The target is a DUF3168 domain-containing protein from Actinomycetes, possibly one domain of a longer chain. Its binding site combines a helical surface with neighboring strands and loops. The binder is a 116-residue nanobody, numbered sequentially rather than by an antibody scheme. All structures and binding outcomes here are computed, not measured.

Target sequence: MSTAAVPLLTAIFARLSGSAALQARGVRVYDEVPETAVTPYVTLGDPSELPSDQHDAQGLDVDLDLHVWSRYRGYKEAAEIVALLHAELDRKPLPVDGFTNVSIAAGGARYMRDPDPELRHGVAPFRVWLTVDSTP

Starting binder sequence: EVQLVESGGGLVQAGGSLRLFCAASGFTDSDYAMAWLRQAPGKRREWVALITPRGYAYYADSVKDRFTISRDNAKNTVSLQMNSLKPEDTAIYFCARVRFFRLILWGQGTQVTVSS

In the starting model, the binder's CDR2 loop lies against the target helix around Phe13 and Ala14 and the target loop bearing Pro95 and Asp97. CDR3 meets the same helix along with target Asp31 and Glu32, and framework residues extend the interface. Each candidate introduces mutations into the best design so far.

Candidate 1 combines Leu50→Asp, Tyr58→Leu and Phe100→Ile, and the predicted effect is strongly detrimental. Beforehand, binder Leu50 rests on target Phe13, Tyr58 covers target Ala11 and Ala14 and hydrogen-bonds to the Pro95 backbone, and Phe100 grazes target Asp31. The variant cannot be placed reliably on the target. A charge beside a nonpolar patch and the loss of the tyrosine are both plausible causes. The starting design stays.

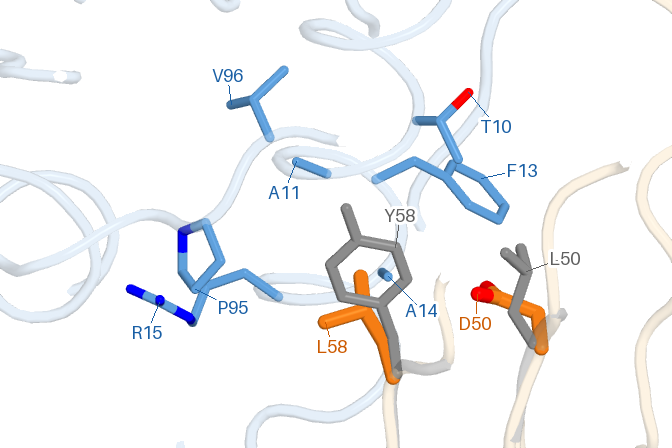
Tyr58→Leu and Leu50→Asp are overlaid on the earlier pose near target Phe13, Ala14 and Pro95, with old side chains gray, new ones orange and target residues blue. Throughout, dashed lines are the polar contacts of just the one model drawn; the text goes by what most predictions agree on, which may be fewer bonds.

Candidate 2, with Phe101→Ile and Arg102→Trp, leaves predicted binding about as it is. Binder Phe101 touches target Leu9, Thr10, Phe13, Asp31 and Leu44, whereas the smaller isoleucine keeps only Phe13 and Asp31. Trp102 trades a salt bridge with target Glu32 for packing against Asp31 and Glu32, and binder Tyr58 gains a hydrogen bond to the target Asp97 backbone. Gains may offset losses, and neither mutation is kept.

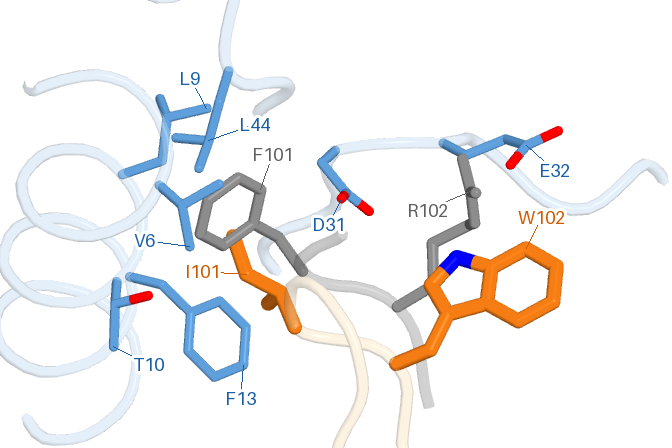
Phe101→Ile and Arg102→Trp are shown with target Phe13, Asp31 and Glu32.

In candidate 3, Tyr56→Lys and Phe100→Lys appear to make the modelled nanobody far worse at binding. Binder Tyr56 normally lies against target Pro95 and Asp97, but with the lysines no dependable arrangement emerges. Both positions lie near target aspartates, so offering an opposite charge is apparently not enough. The pair is discarded.

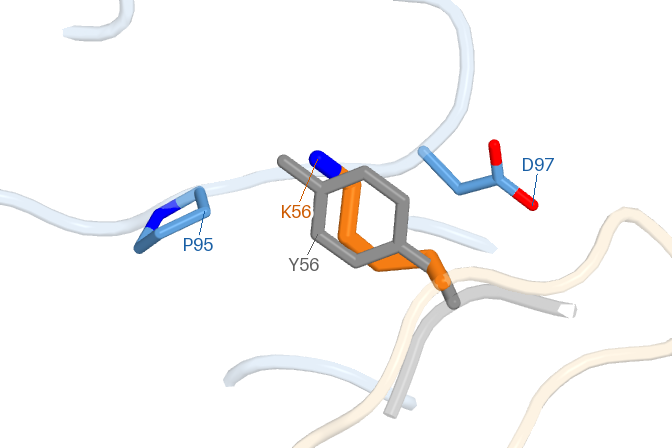
Tyr56→Lys is shown beside target Pro95 and Asp97.

Candidate 4, the Arg102→Glu variant, is predicted to bind more tightly than the best design so far. This CDR3 arginine forms a salt bridge with target Glu32, while the glutamate makes no lasting target contact. The contacts do not explain the gain, though they suggest that the bridge is dispensable. Glu102 is carried forward.

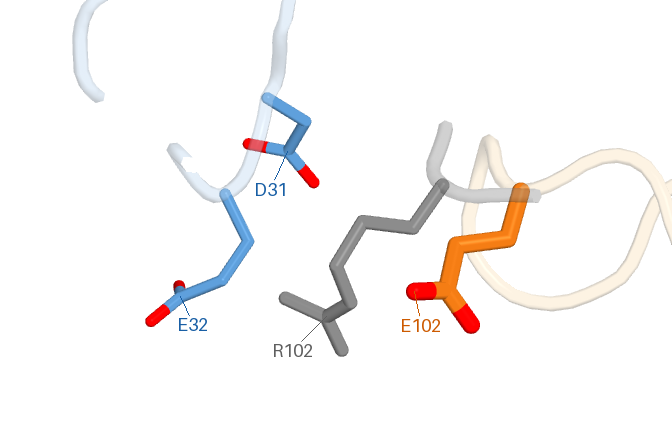
Arg102→Glu is shown with target Asp31 and Glu32.

For candidate 5, carrying Leu50→Glu, Tyr56→Glu and Phe101→Ala, the computed verdict is a large loss. In the parent, binder Leu50 just reaches target Thr10, Tyr56 lies on target Pro95 and Asp97, and Phe101 meets target Leu9, Thr10 and Asp31. The variant has no well-defined placement and is dropped. Alanine may leave a gap, and Glu56 may repel target Asp97.

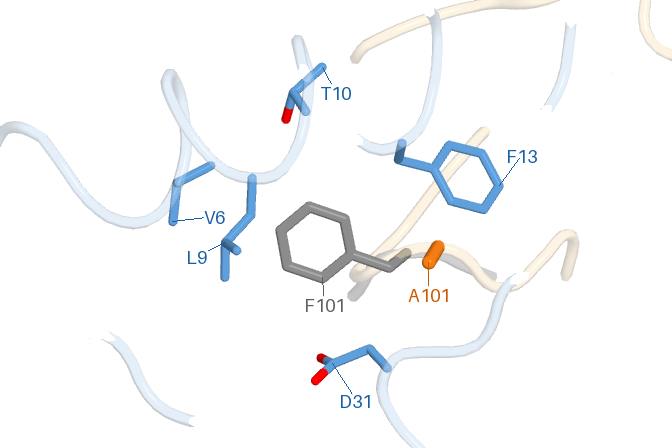
Phe101→Ala is overlaid on the earlier pose near target Leu9, Thr10 and Phe13.

Candidate 6 puts Thr52→Lys and Tyr58→Arg into CDR2, which greatly weakens predicted binding. Binder Thr52 ordinarily hydrogen-bonds to target Asp97, while Tyr58 spans the target's helix and Pro95 loop. No trustworthy complex is obtained, perhaps because long, flexible, charged side chains cannot reproduce the fit of a short hydroxyl-bearing one and a flat ring. Both original residues remain.

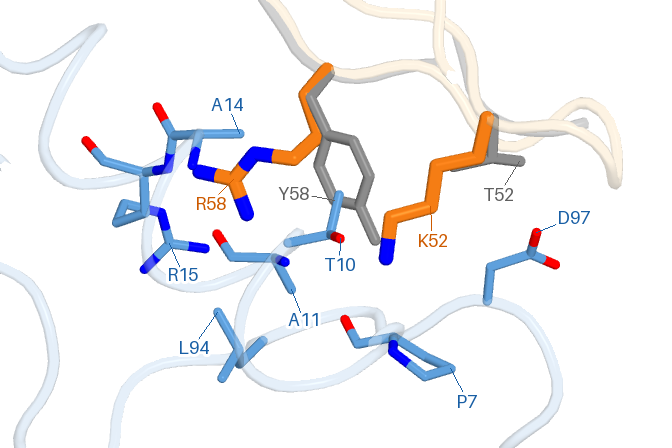
Tyr58→Arg and Thr52→Lys are overlaid on the earlier pose near target Ala11, Ala14 and Asp97.

In the model of candidate 7, Leu50→Asn and Phe101→Asn leave the nanobody much poorer at binding. Both original side chains lie by target Thr10, with the phenylalanine also against Leu9 and Asp31. The variant's position on the target is uncertain, but polar amides probably substitute badly for hydrocarbon along this helix. Neither is adopted.

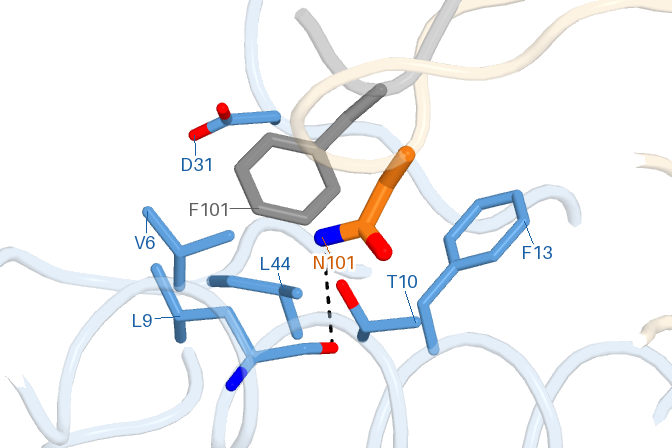
Phe101→Asn is shown among target Leu9, Thr10, Phe13 and Asp31.

Candidate 8, with Tyr56→Asn, Val98→Leu and Phe101→Leu, is expected to bind far more tightly than the best design so far. Binder Asn56 preserves packing on target Pro95 and adds a hydrogen bond to Asp97. Binder Leu101 keeps target Leu9, Thr10 and Asp31 and regains Phe13, while binder position 98 has no stable contact before or after.

Nearby, binder Arg54 exchanges its salt bridge to target Asp97 for a backbone hydrogen bond and packing on target Gly98, and binder Asp61 settles against target Ala20. A suitable hydrogen-bond donor and a more adaptable nonpolar side chain may both help, but no mutation is isolated. All three are carried forward.

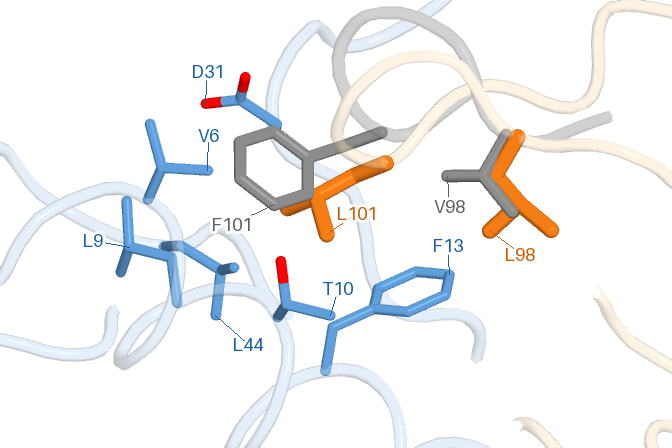
Phe101→Leu and Val98→Leu are shown with target Leu9, Thr10 and Phe13.

Candidate 9 pairs Ala33→Ser with Phe100→Tyr, and the predicted effect is beneficial. In CDR1, Ser33 brushes target Thr10, where alanine has no consistent contact. Binder Tyr100 lies against target Val6, Leu9 and Asp31, just as phenylalanine does in the parent. Each mutation adds a hydroxyl, but the small contact change does not clearly explain the gain. Both are kept.

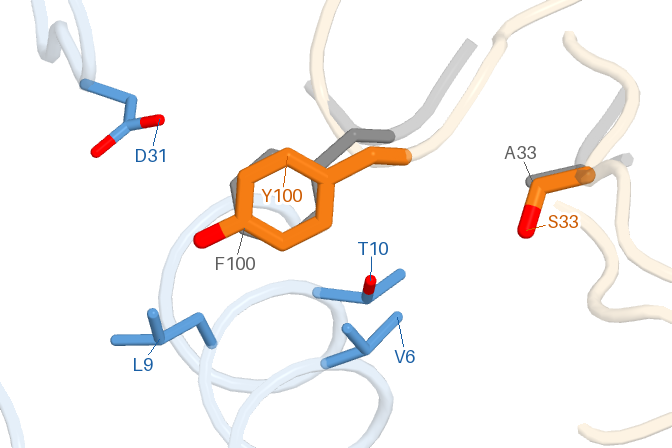
Phe100→Tyr and Ala33→Ser are shown with target Val6, Leu9, Thr10 and Asp31.

Candidate 10 introduces Arg99→Gly, which sharply weakens computed binding. The arginine has no persistent target contact, yet without it the nanobody finds no reliable placement. Glycine allows much more backbone freedom, so it may loosen the CDR3 conformation that presents binder Tyr100 and Leu101. Arg99 stays.

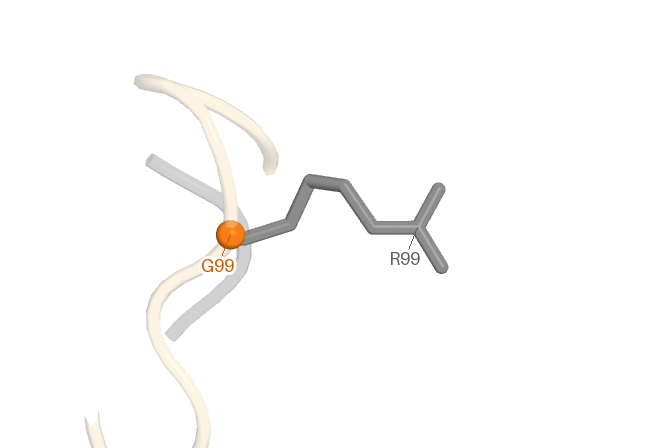
Arg99→Gly is shown, with no target residue close enough to draw.

In candidate 11, Asn56→Leu appears to make the modelled nanobody no better or worse at binding. Leucine gives up the hydrogen bond to target Asp97 but lies along Pro95, Val96 and Asp97. Binder Arg54 recovers its salt bridge to target Asp97 while losing its backbone hydrogen bond and its contact with target Gly98. The two arrangements seem comparable, and Asn56 remains.

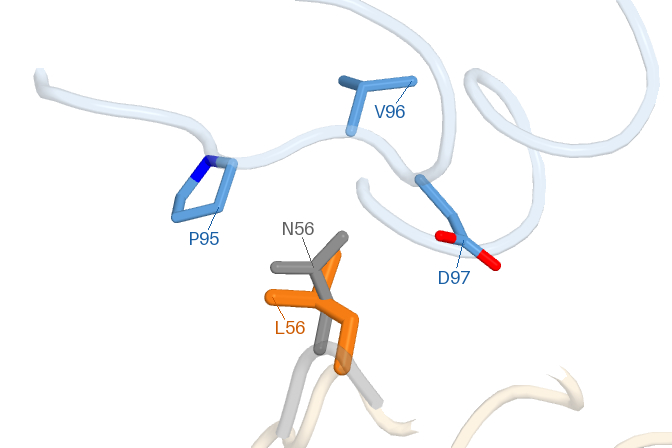
Asn56→Leu is shown beside target Pro95, Val96 and Asp97.

Candidate 12, with Tyr58→Phe and Leu101→Pro, is predicted to bind far less tightly than the best design so far. Binder Phe58 retains the ring's packing but lacks the hydroxyl that bonds to the target Pro95 backbone. Pro101 touches target Asp31 instead of Leu9, Thr10 and Phe13, and binder Arg54 loses target Gly98. Either mutation could account for the decline, and both are rejected.

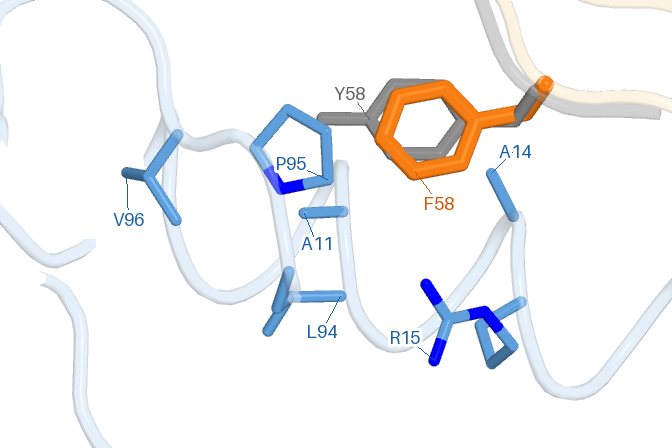
Tyr58→Phe is shown with target Ala11, Ala14 and Pro95.

Candidate 13 combines Asn56→Pro and Tyr58→Ile, with a strongly detrimental computed effect. Binder Pro56 only skims the target loop and cannot donate a hydrogen bond to Asp97. Ile58 still covers target Ala11 and Ala14 but loses Pro95. Binder Leu50 gains packing on target Thr10, while binder Arg45 loses its backbone hydrogen bond to target Arg28. A poorer hold on the loop is a likely cause, and the pair is dropped.

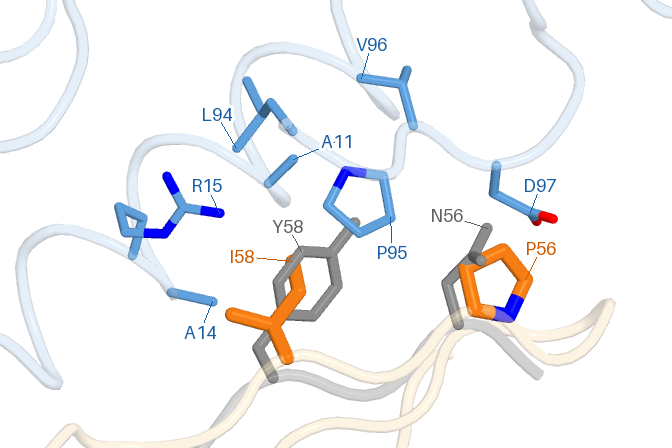
Tyr58→Ile and Asn56→Pro are shown with target Ala11, Ala14, Pro95 and Asp97.

Candidate 14 brings in Arg54→Gly and Leu103→Ile, which together strengthen predicted binding. Binder Gly54 keeps the backbone hydrogen bond to target Asp97, which needs no side chain, but gives up packing on target Asp97 and Gly98. Neither residue at binder position 103 makes steady target contact. With no added contact to explain it, the gain may reflect loop conformation. Both mutations are carried forward.

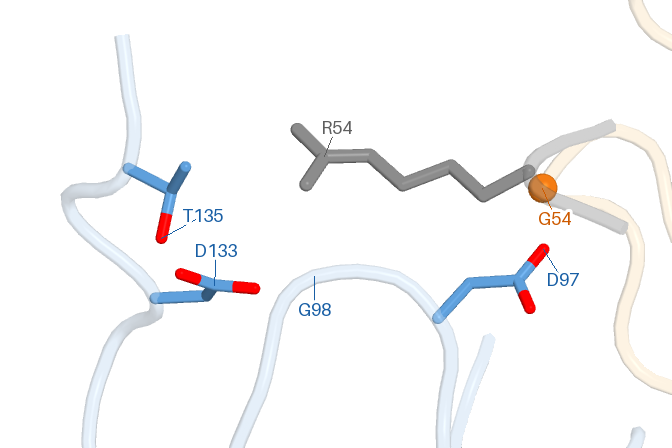
Arg54→Gly is shown near target Asp97 and Gly98.

In the model of candidate 15, Gly54→Lys and Asn56→Met leave binding about the same. Both positions exchange hydrogen bonds to target Asp97 for packing against it, and Met56 maintains contact with target Pro95. Binder Leu50 loses its contact with target Ala14. The longer side chains may compensate for the missing bonds, but they are not adopted.

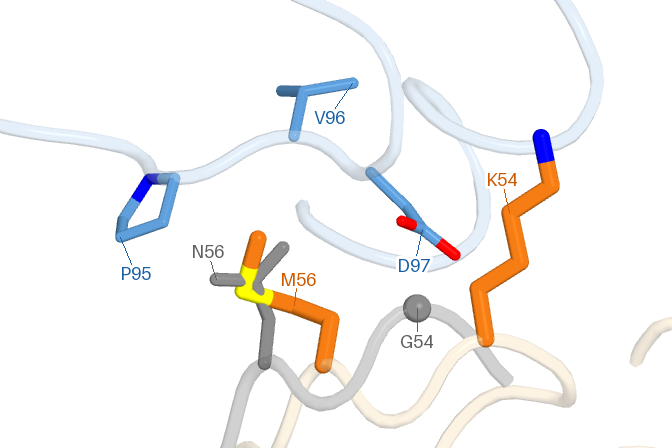
Asn56→Met and Gly54→Lys are shown beside target Pro95, Val96 and Asp97.

Candidate 16, with Ser33→Asn, Tyr59→Arg and Tyr100→Pro, is expected to bind about as tightly as the best design so far. Binder Asn33 turns a light touch on target Thr10 into a hydrogen bond, while Arg59 loses a marginal contact with target Gly18. Pro100 keeps only target Val6, but binder Leu101 picks up target Leu9 and Asp31, perhaps covering for its neighbor. These mutations are not kept.

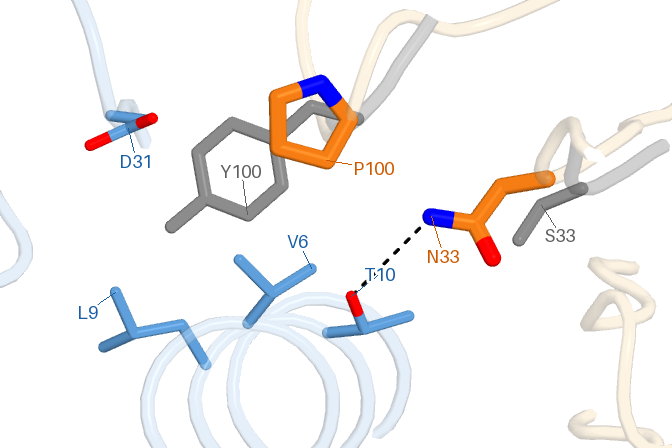
Tyr100→Pro and Ser33→Asn are shown with target Val6, Leu9, Thr10 and Asp31.

The best design overall is candidate 14, predicted to bind far better than the start, with a confidently modelled interface. It carries Ala33→Ser, Arg54→Gly, Tyr56→Asn, Val98→Leu, Phe100→Tyr, Phe101→Leu, Arg102→Glu and Leu103→Ile.

Final binder sequence: EVQLVESGGGLVQAGGSLRLFCAASGFTDSDYSMAWLRQAPGKRREWVALITPGGNAYYADSVKDRFTISRDNAKNTVSLQMNSLKPEDTAIYFCARLRYLEIILWGQGTQVTVSS

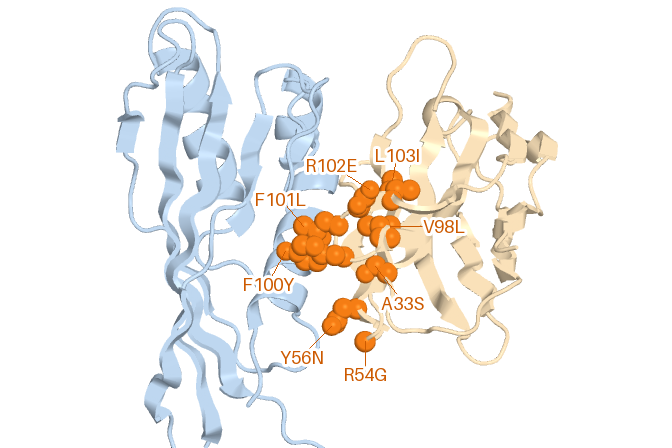
The whole final complex is shown with the target pale blue, the binder pale orange and side chains that differ from the start as orange spheres.

The predictions favor a binder that combines nonpolar packing on the target helix with hydrogen bonds to the target's Pro95–Asp97 loop. Binder Tyr58 does both, and every variant replacing it fares far worse, although each also carries other mutations. Along the helix, the favored binder residues are leucine at 50, a sizeable hydrophobic residue such as leucine at 101, and tyrosine at 100, where proline is tolerated in one combination. The unmutated framework supports them through Trp47 on target Phe13 and Ser17, Arg45 at target Arg28, and Asp61 at target Gly18 to Ala20.

Around target Asp97, the models favor small, neutral hydrogen-bonding partners, namely binder Thr52, Asn56 and the backbone of Gly54, although leucine serves about as well at 56. They also favor glutamate over arginine at binder position 102, despite the lost salt bridge. They argue against glycine at 99 and against combinations that put polar residues at 50, charges at 52, 56 or 58, or alanine, asparagine or proline at 101.